The target was a stanniocalcin-like protein from the mussel Mytilus. Its binding site was a mostly helical surface, rich in tyrosine and phenylalanine and bordered by charged side chains.

Target sequence: MTPLRYNMQDVRSECTDWAHNGTCDFYDCFEQRFPCGSSGYALGYGGKYCRKFQQPQFRSLFNAAGQVFLDKMSKCEMDAVLPFYEQQSITCSAEYDMVFKHQEDCYIQSGYCDVVLE

Starting binder, a 76-residue minibinder: GRRRKLTKEQEKEIEKKLESFSKPMVKLQKMMFGEFSDDDDDDDDDEIFKPFFKRRKKMMKRVRKRAKKKLIKYYQ

Predicted starting complex, target first:
């Protein structure tokens, strides 16, 4: 049974704006509000992927359509996490469960199947 | 439906496209989290990540299969 994490900071409009704009700093806000640690989703997975998807040397491995996919994927995942950021408390395992429920849909919505045609 | 038989050359092209897009993504996962192809490795890092990557692997197989179906339709 994973313990509840109560918020350590209030919801900040700057952080919700970052999630809507696809800005990876949102994951730091999430961690500050709900400290799940380096093995939690925000620091250990979502934030790592988000920042790597923005690195020029990684992006250069993709054509233009692939780079659009990377951006859409990052935004889709942050949009999926945002409702959890806005709650008063979470379990750190619930964050991972939510990602699994939406991760496949994010790949499809972000155009994975269309990018392979390019 | 309108399904036509693919040539061997078309099948090769489809696998090439799927692999070329997925290759940087697989390399990224290996660089960030290490290799998880051996489920029995004793890295003891974090029990949370082992079930996560198993579920992710199944999900990526479904996504790849869907992308392959779309490529097949494109060549038909």
């Amino acid at each position: 049974m994973t313990p509840l994490r109560y918020n350590m900071q209030d919801v900040r409009s700057e952080c919700t704006d970052w999630a809507h704009n696809g800005t990876c700093d949102f994951y730091d806000c999430f961690e500050q509000r709900f400290p799940c640690g380096s093995s939690g989703y925000a620091l250990g997975y979502g934030g790592k992927y988000c920042r790597k998807f923005q690195q020029p040397q990684f992006r250069s491995l993709f054509n233009a359509a692939g780079q659009v996919f990377l951006d859409k994927m990052s935004k889709c995942e942050m949009d999926a996490v945002l409702p959890f950021y806005e709650q008063q408390s979470i379990t750190c395992s619930a964050e991972y469960d939510m990602v699994f429920k939406h991760q496949e849909d994010c790949y499809i919505q972000s155009g994975y199947c269309d990018v392979v045609l390019e | 439906g309108r399904r036509r038989k693919l040539t061997k050359e078309q099948e090769k092209e489809i696998e090439k496209k799927l692999e070329s897009f997925s290759k940087p993504m697989v390399k990224l996962q290996k660089m960030m989290f290490g290799e998880f192809s051996d489920d029995d490795d004793d890295d003891d890092d974090d029990e949370i990540f082992k079930p996560f990557f198993k579920r992710r692997k199944k999900m990526m197989k479904r996504v790849r299969k869907r992308a392959k179906k779309k490529l097949i339709k494109y060549y038909q």

All structures and outcomes were computed, with each effect on binding estimated from a modelled complex and none measured.

The binder began with two helices against the target. The first ran from Phe21, near target Phe62 and Tyr112, to Phe33, near target Tyr45. The second followed the target from Tyr96 to Leu117. Each round made changes to the best binder so far, called the parent sequence.

Round 1 changed arginine 56 to isoleucine and arginine 66 to histidine, both in the second helix, and predicted affinity decreased. Binder Arg56 had hydrogen-bonded to target Tyr45 and Tyr107, whereas isoleucine rested against Phe100, perhaps being too short to span the tyrosines. Histidine kept target Ile108 but lost Cys113, so either change could have been responsible. Both were dropped.

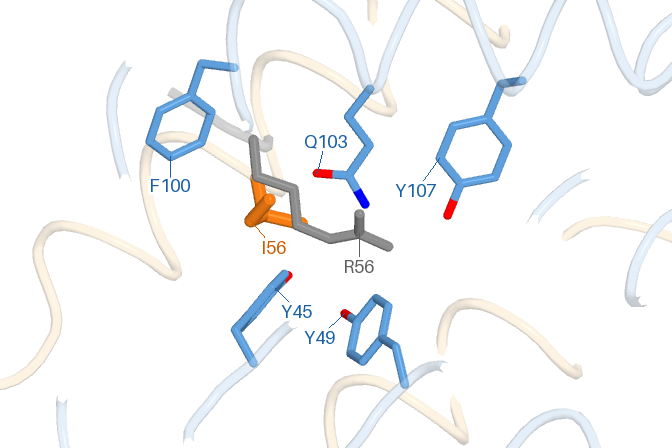
Arginine 56 to isoleucine, with the old side chain gray, the new one orange, and target residues including Tyr45, Phe100 and Tyr107 blue. These views use one predicted model apiece and draw its polar contacts as dashes; a bond that most other predictions lack is treated as absent in the text.

In round 2, arginine 55 to leucine and methionine 59 to valine gave weaker predicted binding. In the parent's second helix, Arg55 formed a salt bridge with target Asp97, and Met59 lay across target Gln103, Glu104 and Tyr107. Losing the charge or the reach may have mattered, but the variant could not be placed reliably and was set aside.

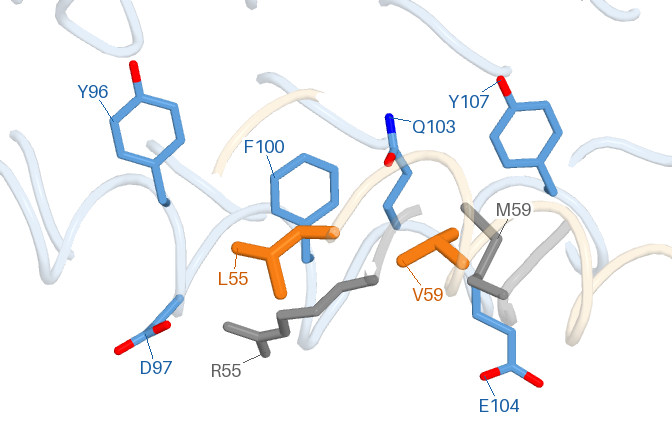
Arginine 55 to leucine and methionine 59 to valine, near target Asp97, Phe100, Glu104 and Tyr107.

Round 3 combined leucine 28 to isoleucine with arginine 66 to glutamine, and the pair was predicted to be harmless. In the first helix, isoleucine held on to target Lys52, Phe53 and Phe58 and exchanged Tyr49 for Phe62, suggesting that this aromatic patch accepted either aliphatic shape. Glutamine kept target Ile108 but lost Cys113. With no gain, the parent sequence stayed.

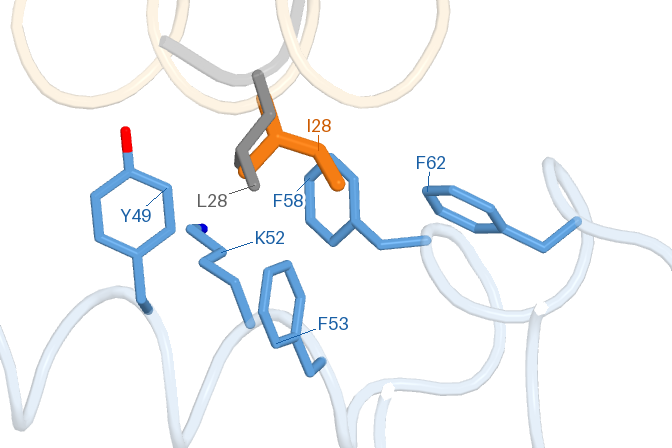
Leucine 28 to isoleucine among target Tyr49, Lys52, Phe53, Phe58 and Phe62.

Round 4 changed proline 24 to tyrosine, methionine 32 to glutamate and arginine 55 to asparagine. The variant was predicted to bind more weakly and was not kept. No dependable model of its complex emerged. Tyrosine may have crowded the spot where proline met target Leu61 and Phe62, though the other changes also put a charge beside target Tyr49 and removed the partner of Asp97.

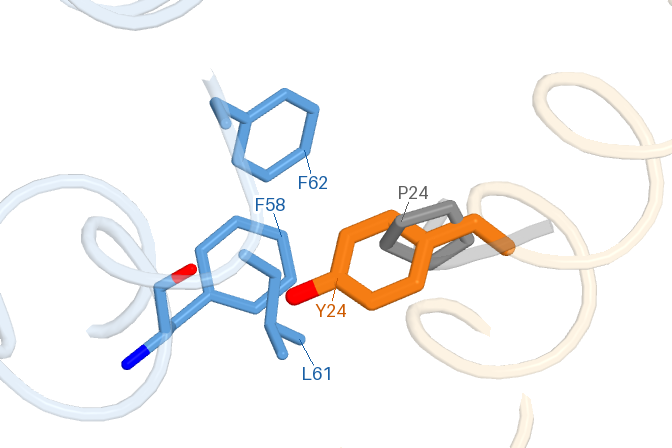
Proline 24 to tyrosine, laid onto the parent's pose beside target Phe58, Leu61 and Phe62.

With phenylalanine 21 to methionine and methionine 60 to lysine in round 5, predicted affinity decreased. Binder Phe21 had occupied a hydrophobic patch of target Phe62, Phe69, Tyr112, Val115 and Val116, while Met60 lay against target Tyr107 and Tyr112. Burying lysine's charge there could have been costly, but the variant's placement was too uncertain to tell, and it was discarded.

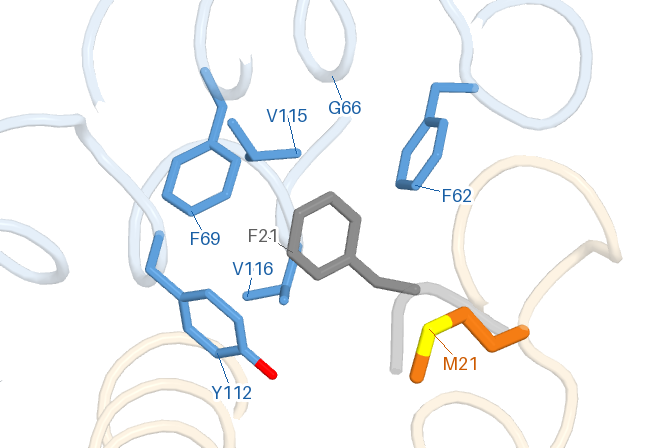
Phenylalanine 21 to methionine, overlaid on the parent's pose near target Phe62, Phe69, Tyr112 and Val116.

Round 6 tried valine 63 to alanine and alanine 67 to valine, and predicted binding was much weaker. These binder residues sat one turn apart, with Val63 on target Tyr107 and Tyr112, and Ala67 on target Tyr112 and Cys113. Swapping their sizes plausibly left a gap at one position and crowded the other, although no trustworthy pose was available to confirm it. The parent sequence was retained.

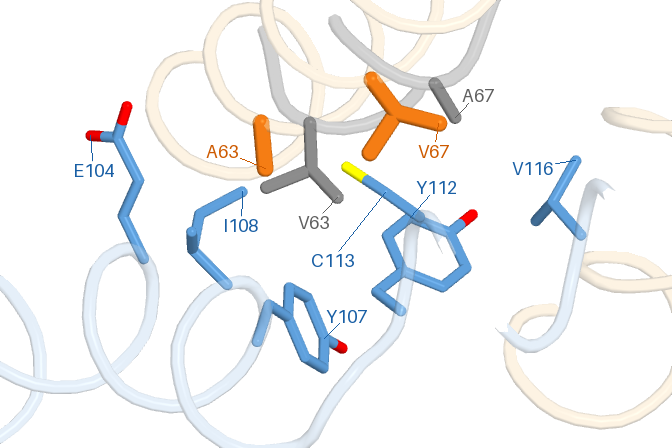
Valine 63 to alanine and alanine 67 to valine, facing target Tyr107, Tyr112 and Cys113.

In round 7, isoleucine 48 to lysine and phenylalanine 52 to tyrosine left predicted affinity about the same. Early in the second helix, position 48 moved from target Tyr96 to Ser39, and the new tyrosine kept target Tyr96 and Phe100 while losing Tyr45. This end of the helix seemed to tolerate more polar side chains, but neither change was carried forward.

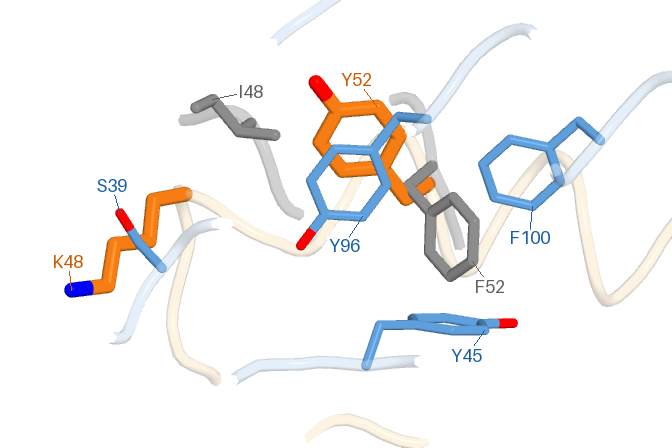
Isoleucine 48 to lysine and phenylalanine 52 to tyrosine, with target Ser39, Tyr45, Tyr96 and Phe100.

Round 8 paired leucine 28 to phenylalanine with tyrosine 74 to aspartate, which was predicted to be harmful. A ring may have been too bulky for leucine's place among target Tyr49, Phe53 and Phe58, and aspartate would be a poor substitute for tyrosine against target Leu117. Both ideas remained guesses, since the model settled on no clear arrangement. The pair was dropped.

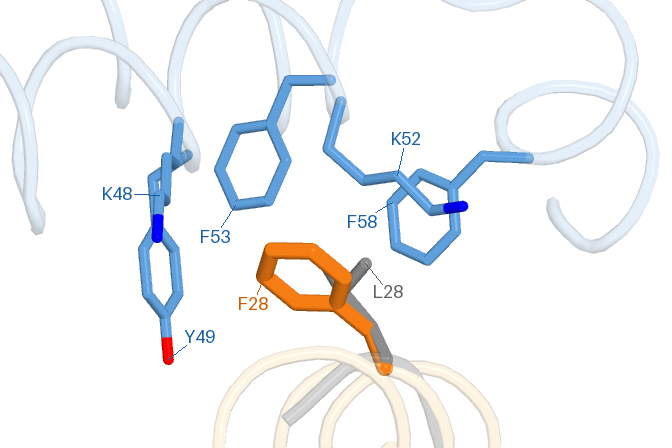
Leucine 28 to phenylalanine beside target Tyr49, Lys52, Phe53 and Phe58.

Round 9 changed phenylalanine 21 to leucine and phenylalanine 36 to glutamine, and predicted affinity increased. Leucine kept target Tyr112, Val115 and Val116 but drew back from Phe62 and Phe69. Position 36, in the binder's loop, had no lasting contact before or after. The contacts did not explain the gain, which could have come from either change. Both entered the parent sequence.

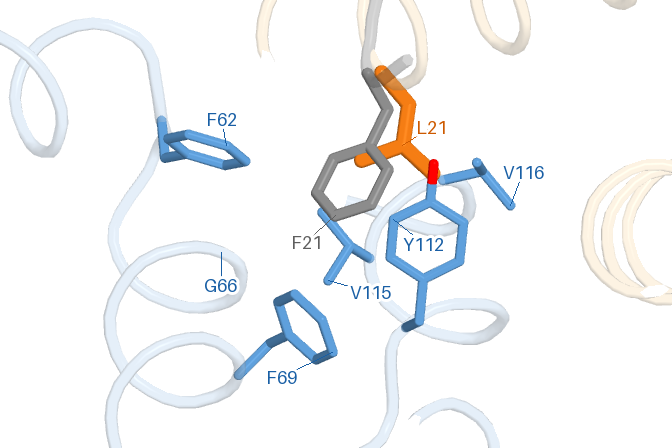
Phenylalanine 21 to leucine near target Phe62, Phe69, Tyr112, Val115 and Val116.

Round 10 brought methionine 31 to glutamate, aspartate 40 to threonine and arginine 66 to lysine, and this design was predicted to bind more tightly. Where methionine had only grazed target Lys52, glutamate formed a salt bridge. Binder Lys66 made another with target Glu104, keeping Ile108 and giving up Cys113. Loop position 40 remained without a steady partner. The new charge pairs, one on each helix, were the likely cause, though neither was tested alone. All three changes were kept.

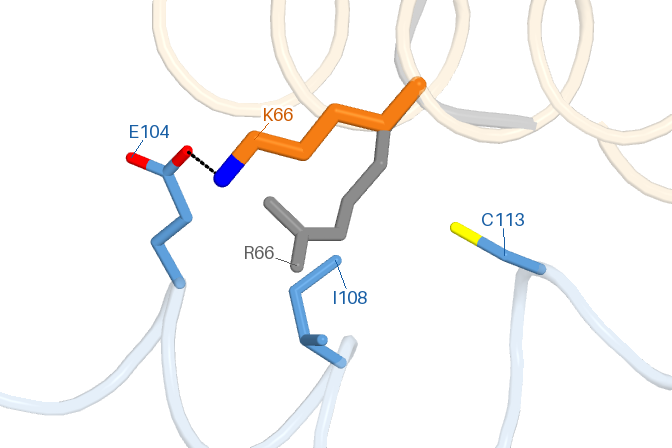
Arginine 66 to lysine with target Glu104, Ile108 and Cys113.

After lysine 17 to arginine, phenylalanine 52 to valine and leucine 71 to glutamine in round 11, predicted binding was weaker. Binder position 17 still only brushed the target, valine kept the ring's partners, and glutamine even added a hydrogen bond to the backbone of target Val116. Elsewhere, binder Met25 lost target Tyr107 amid other shifts along the first helix. No clear cause stood out, and the changes were dropped.

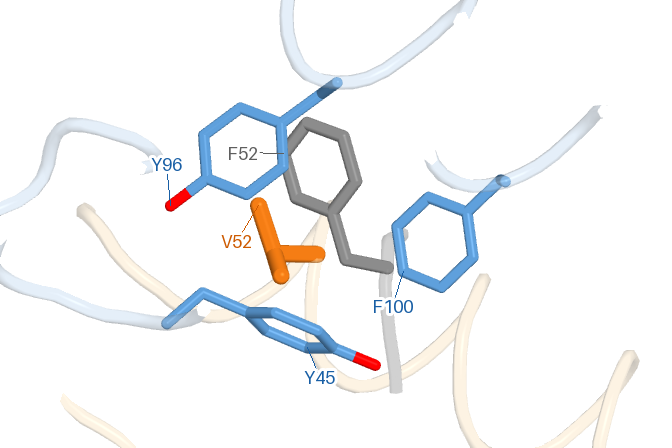
Phenylalanine 52 to valine against target Tyr45, Tyr96 and Phe100.

Round 12 changed proline 24 to aspartate and leucine 71 to phenylalanine, and predicted affinity decreased sharply. The complex could not be modelled with confidence. Aspartate would have brought a charge against target Leu61 and Phe62, while phenylalanine may have been too large beside target Val116 and Leu117. The parent sequence stood.

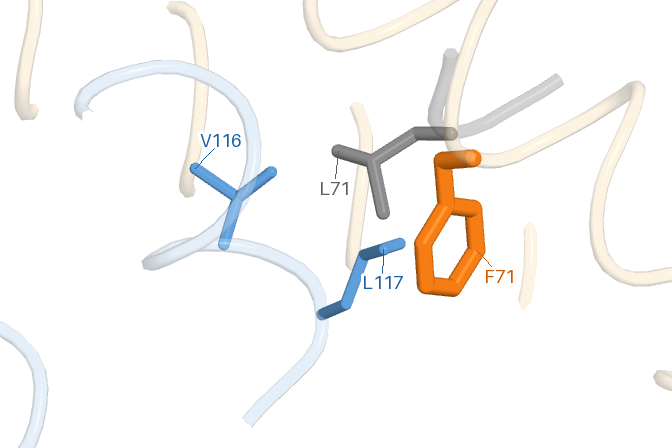
Leucine 71 to phenylalanine, superimposed on the parent's pose next to target Val116 and Leu117.

In round 13, methionine 32 to isoleucine, phenylalanine 53 to isoleucine and arginine 56 to tryptophan made little difference to predicted binding. Binder Ile32 kept target Lys48 and Tyr49, while position 53 let go of target Tyr45. Tryptophan lost arginine's hydrogen bonds to target Tyr49 and Tyr107 and only skimmed the surrounding rings. Those bonds were apparently dispensable in this combination, for reasons the contacts left unclear. Nothing was carried forward.

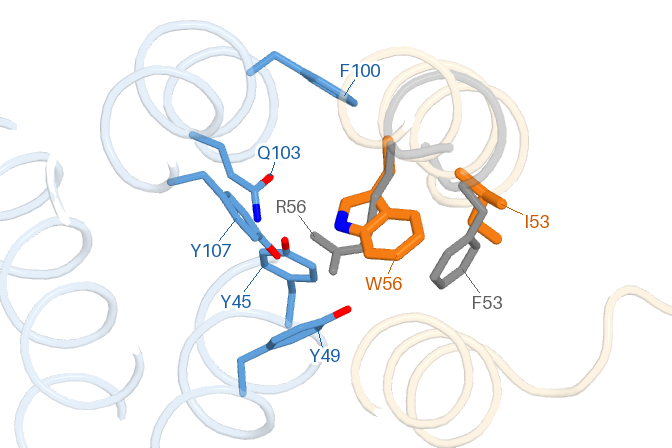
Arginine 56 to tryptophan and phenylalanine 53 to isoleucine, near target Tyr45, Tyr49, Phe100 and Tyr107.

Round 14 tried methionine 32 to valine and phenylalanine 52 to asparagine, a pair predicted to be helpful. Valine retained target Lys48 and Tyr49 and traded Lys52 for Tyr45. Asparagine gave up that same Tyr45 while staying on target Tyr96 and Phe100. Passing the tyrosine from the second helix to the first may have improved the fit, but the two effects could not be separated. This design became the parent sequence.

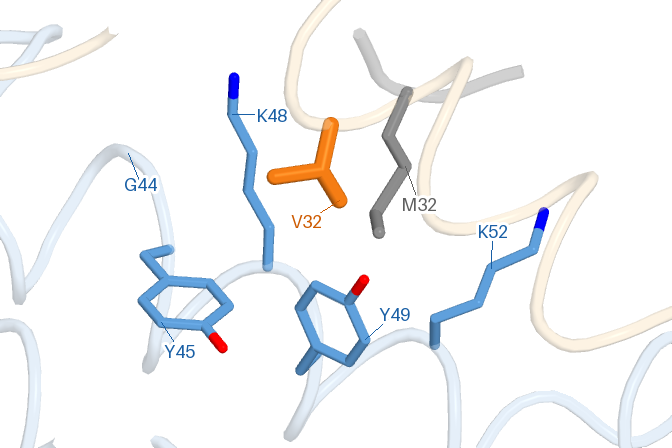
Methionine 32 to valine beside target Tyr45, Lys48, Tyr49 and Lys52.

Round 15 changed glutamate 31 to alanine and lysine 70 to arginine, and the variant was predicted to bind far more weakly. Alanine lost the salt bridge to target Lys52. Arginine preserved the bridge to target Asp114 and the contact with Cys113, but lost Leu117. The missing charge pair seemed the likelier cause, though arginine could have contributed. Neither change was kept.

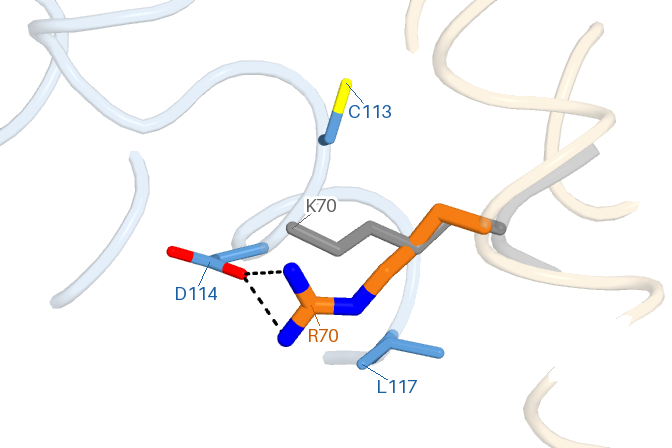
Lysine 70 to arginine with target Cys113, Asp114 and Leu117.

In round 16, asparagine 52 to isoleucine, arginine 56 to isoleucine and methionine 59 to lysine were together predicted to be very harmful. Binder position 52 kept its partners. Ile56 still touched target Tyr45 and Phe100 but could not replace arginine's hydrogen bonds to Tyr45, Tyr49 and Tyr107. Lysine made only glancing contacts where methionine had lain on target Gln103, Glu104 and Tyr107. The middle of the interface had probably loosened, and the variant was discarded.

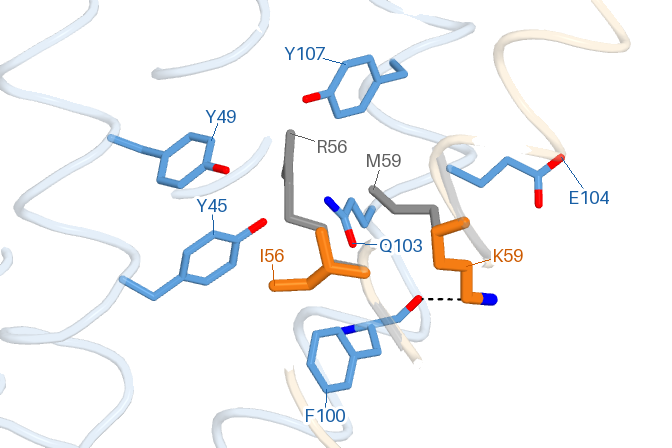
Arginine 56 to isoleucine and methionine 59 to lysine, among target Tyr45, Tyr49, Phe100, Glu104 and Tyr107.

Round 17 combined aspartate 45 to glutamine with methionine 60 to leucine, and predicted affinity decreased greatly. Binder position 45, in the loop, had no steady contact in either form. Leucine reached target Tyr107 but no longer Tyr112, suggesting that the longer, flexible methionine was better at spanning both rings. Other contacts also shifted, and an effect of the lost loop charge could not be excluded. The parent sequence was unchanged.

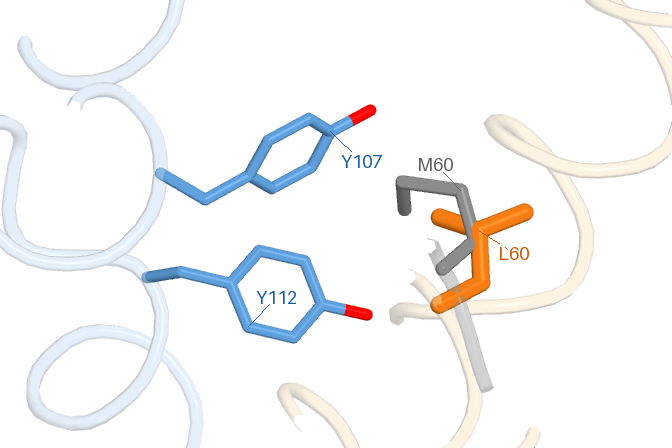
Methionine 60 to leucine facing target Tyr107 and Tyr112.

With lysine 17 to arginine, valine 32 to alanine and alanine 67 to asparagine in round 18, predicted binding was much weaker. Binder Ala32 made a backbone hydrogen bond to target Lys48 but lost valine's packing against Tyr45, Lys48 and Tyr49, probably because it was too small. Position 17 stayed at the fringe. Binder Asn67 still met target Cys113, although Met60 lost its hold on target Tyr112, which may have added to the cost. All three were dropped.

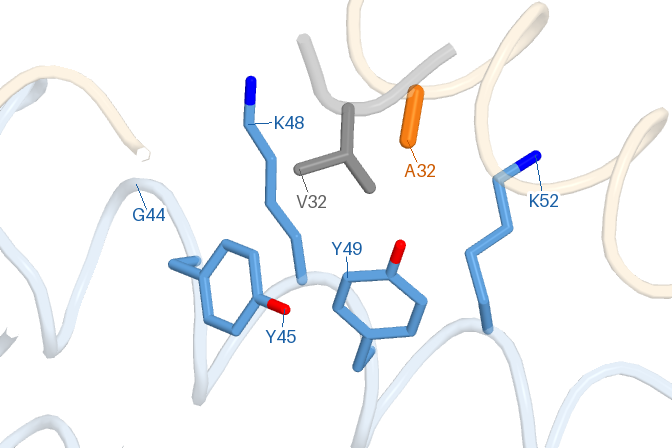
Valine 32 to alanine near target Tyr45, Lys48 and Tyr49.

Round 19 changed leucine 21 to phenylalanine and leucine 28 to aspartate, and predicted affinity decreased steeply. The restored ring regained target Phe62 and Phe69, while aspartate stayed near target Tyr49 and Lys52 but lost Phe53 and Phe58. A carboxylate probably suited that aromatic patch poorly, though undoing a change from round 9 may also have mattered. The variant was not kept.

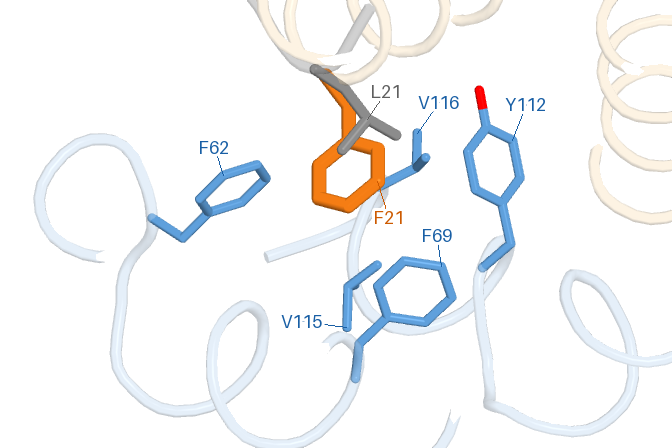
Leucine 21 to phenylalanine among target Phe62, Phe69, Tyr112, Val115 and Val116.

The best design overall came from round 14 and was predicted to bind far more tightly than the start, with a confidently modelled interface. It carried Leu21 and Gln36 from round 9, Glu31, Thr40 and Lys66 from round 10, and Val32 and Asn52 from round 14.

Final binder sequence: GRRRKLTKEQEKEIEKKLESLSKPMVKLQKEVFGEQSDDTDDDDDDEIFKPNFKRRKKMMKRVRKKAKKKLIKYYQ

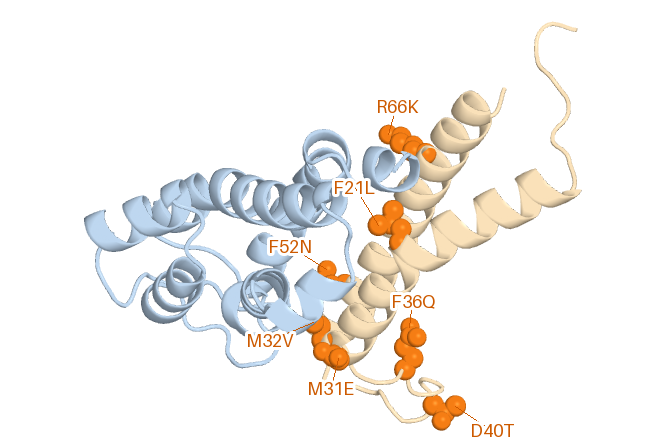
The final complex, with the target pale blue, the binder pale orange, and side chains that differ from the start as orange spheres.

Because changes always came in groups, preferences at single positions remained inferences. On the binder's first helix, the predictions favored moderately sized nonpolar side chains: Leu21 against target Tyr112, Val115 and Val116, Pro24 against target Leu61 and Phe62, leucine or isoleucine at 28 against target Phe53 and Phe58, and Val32 against target Tyr45 and Tyr49. On the second helix, they favored Met59, Met60, Val63 and a small Ala67 along the target surface from Gln103 to Cys113. Binder Arg56 reached the target's central tyrosines, with tryptophan tolerated in one combination, and position 52 did not need a ring.

Around this core, the predictions favored complementary charges, pairing binder Glu31 with target Lys52, Arg55 with target Asp97, Arg62 and Lys66 with target Glu104, and Lys70 with target Asp114. They argued against charges at binder positions 24, 28, 59 and 60, aromatic rings at 24 and 28, isoleucine at 56, leucine at 60, larger residues at 67, and trimming 31, 32 or 63 to alanine.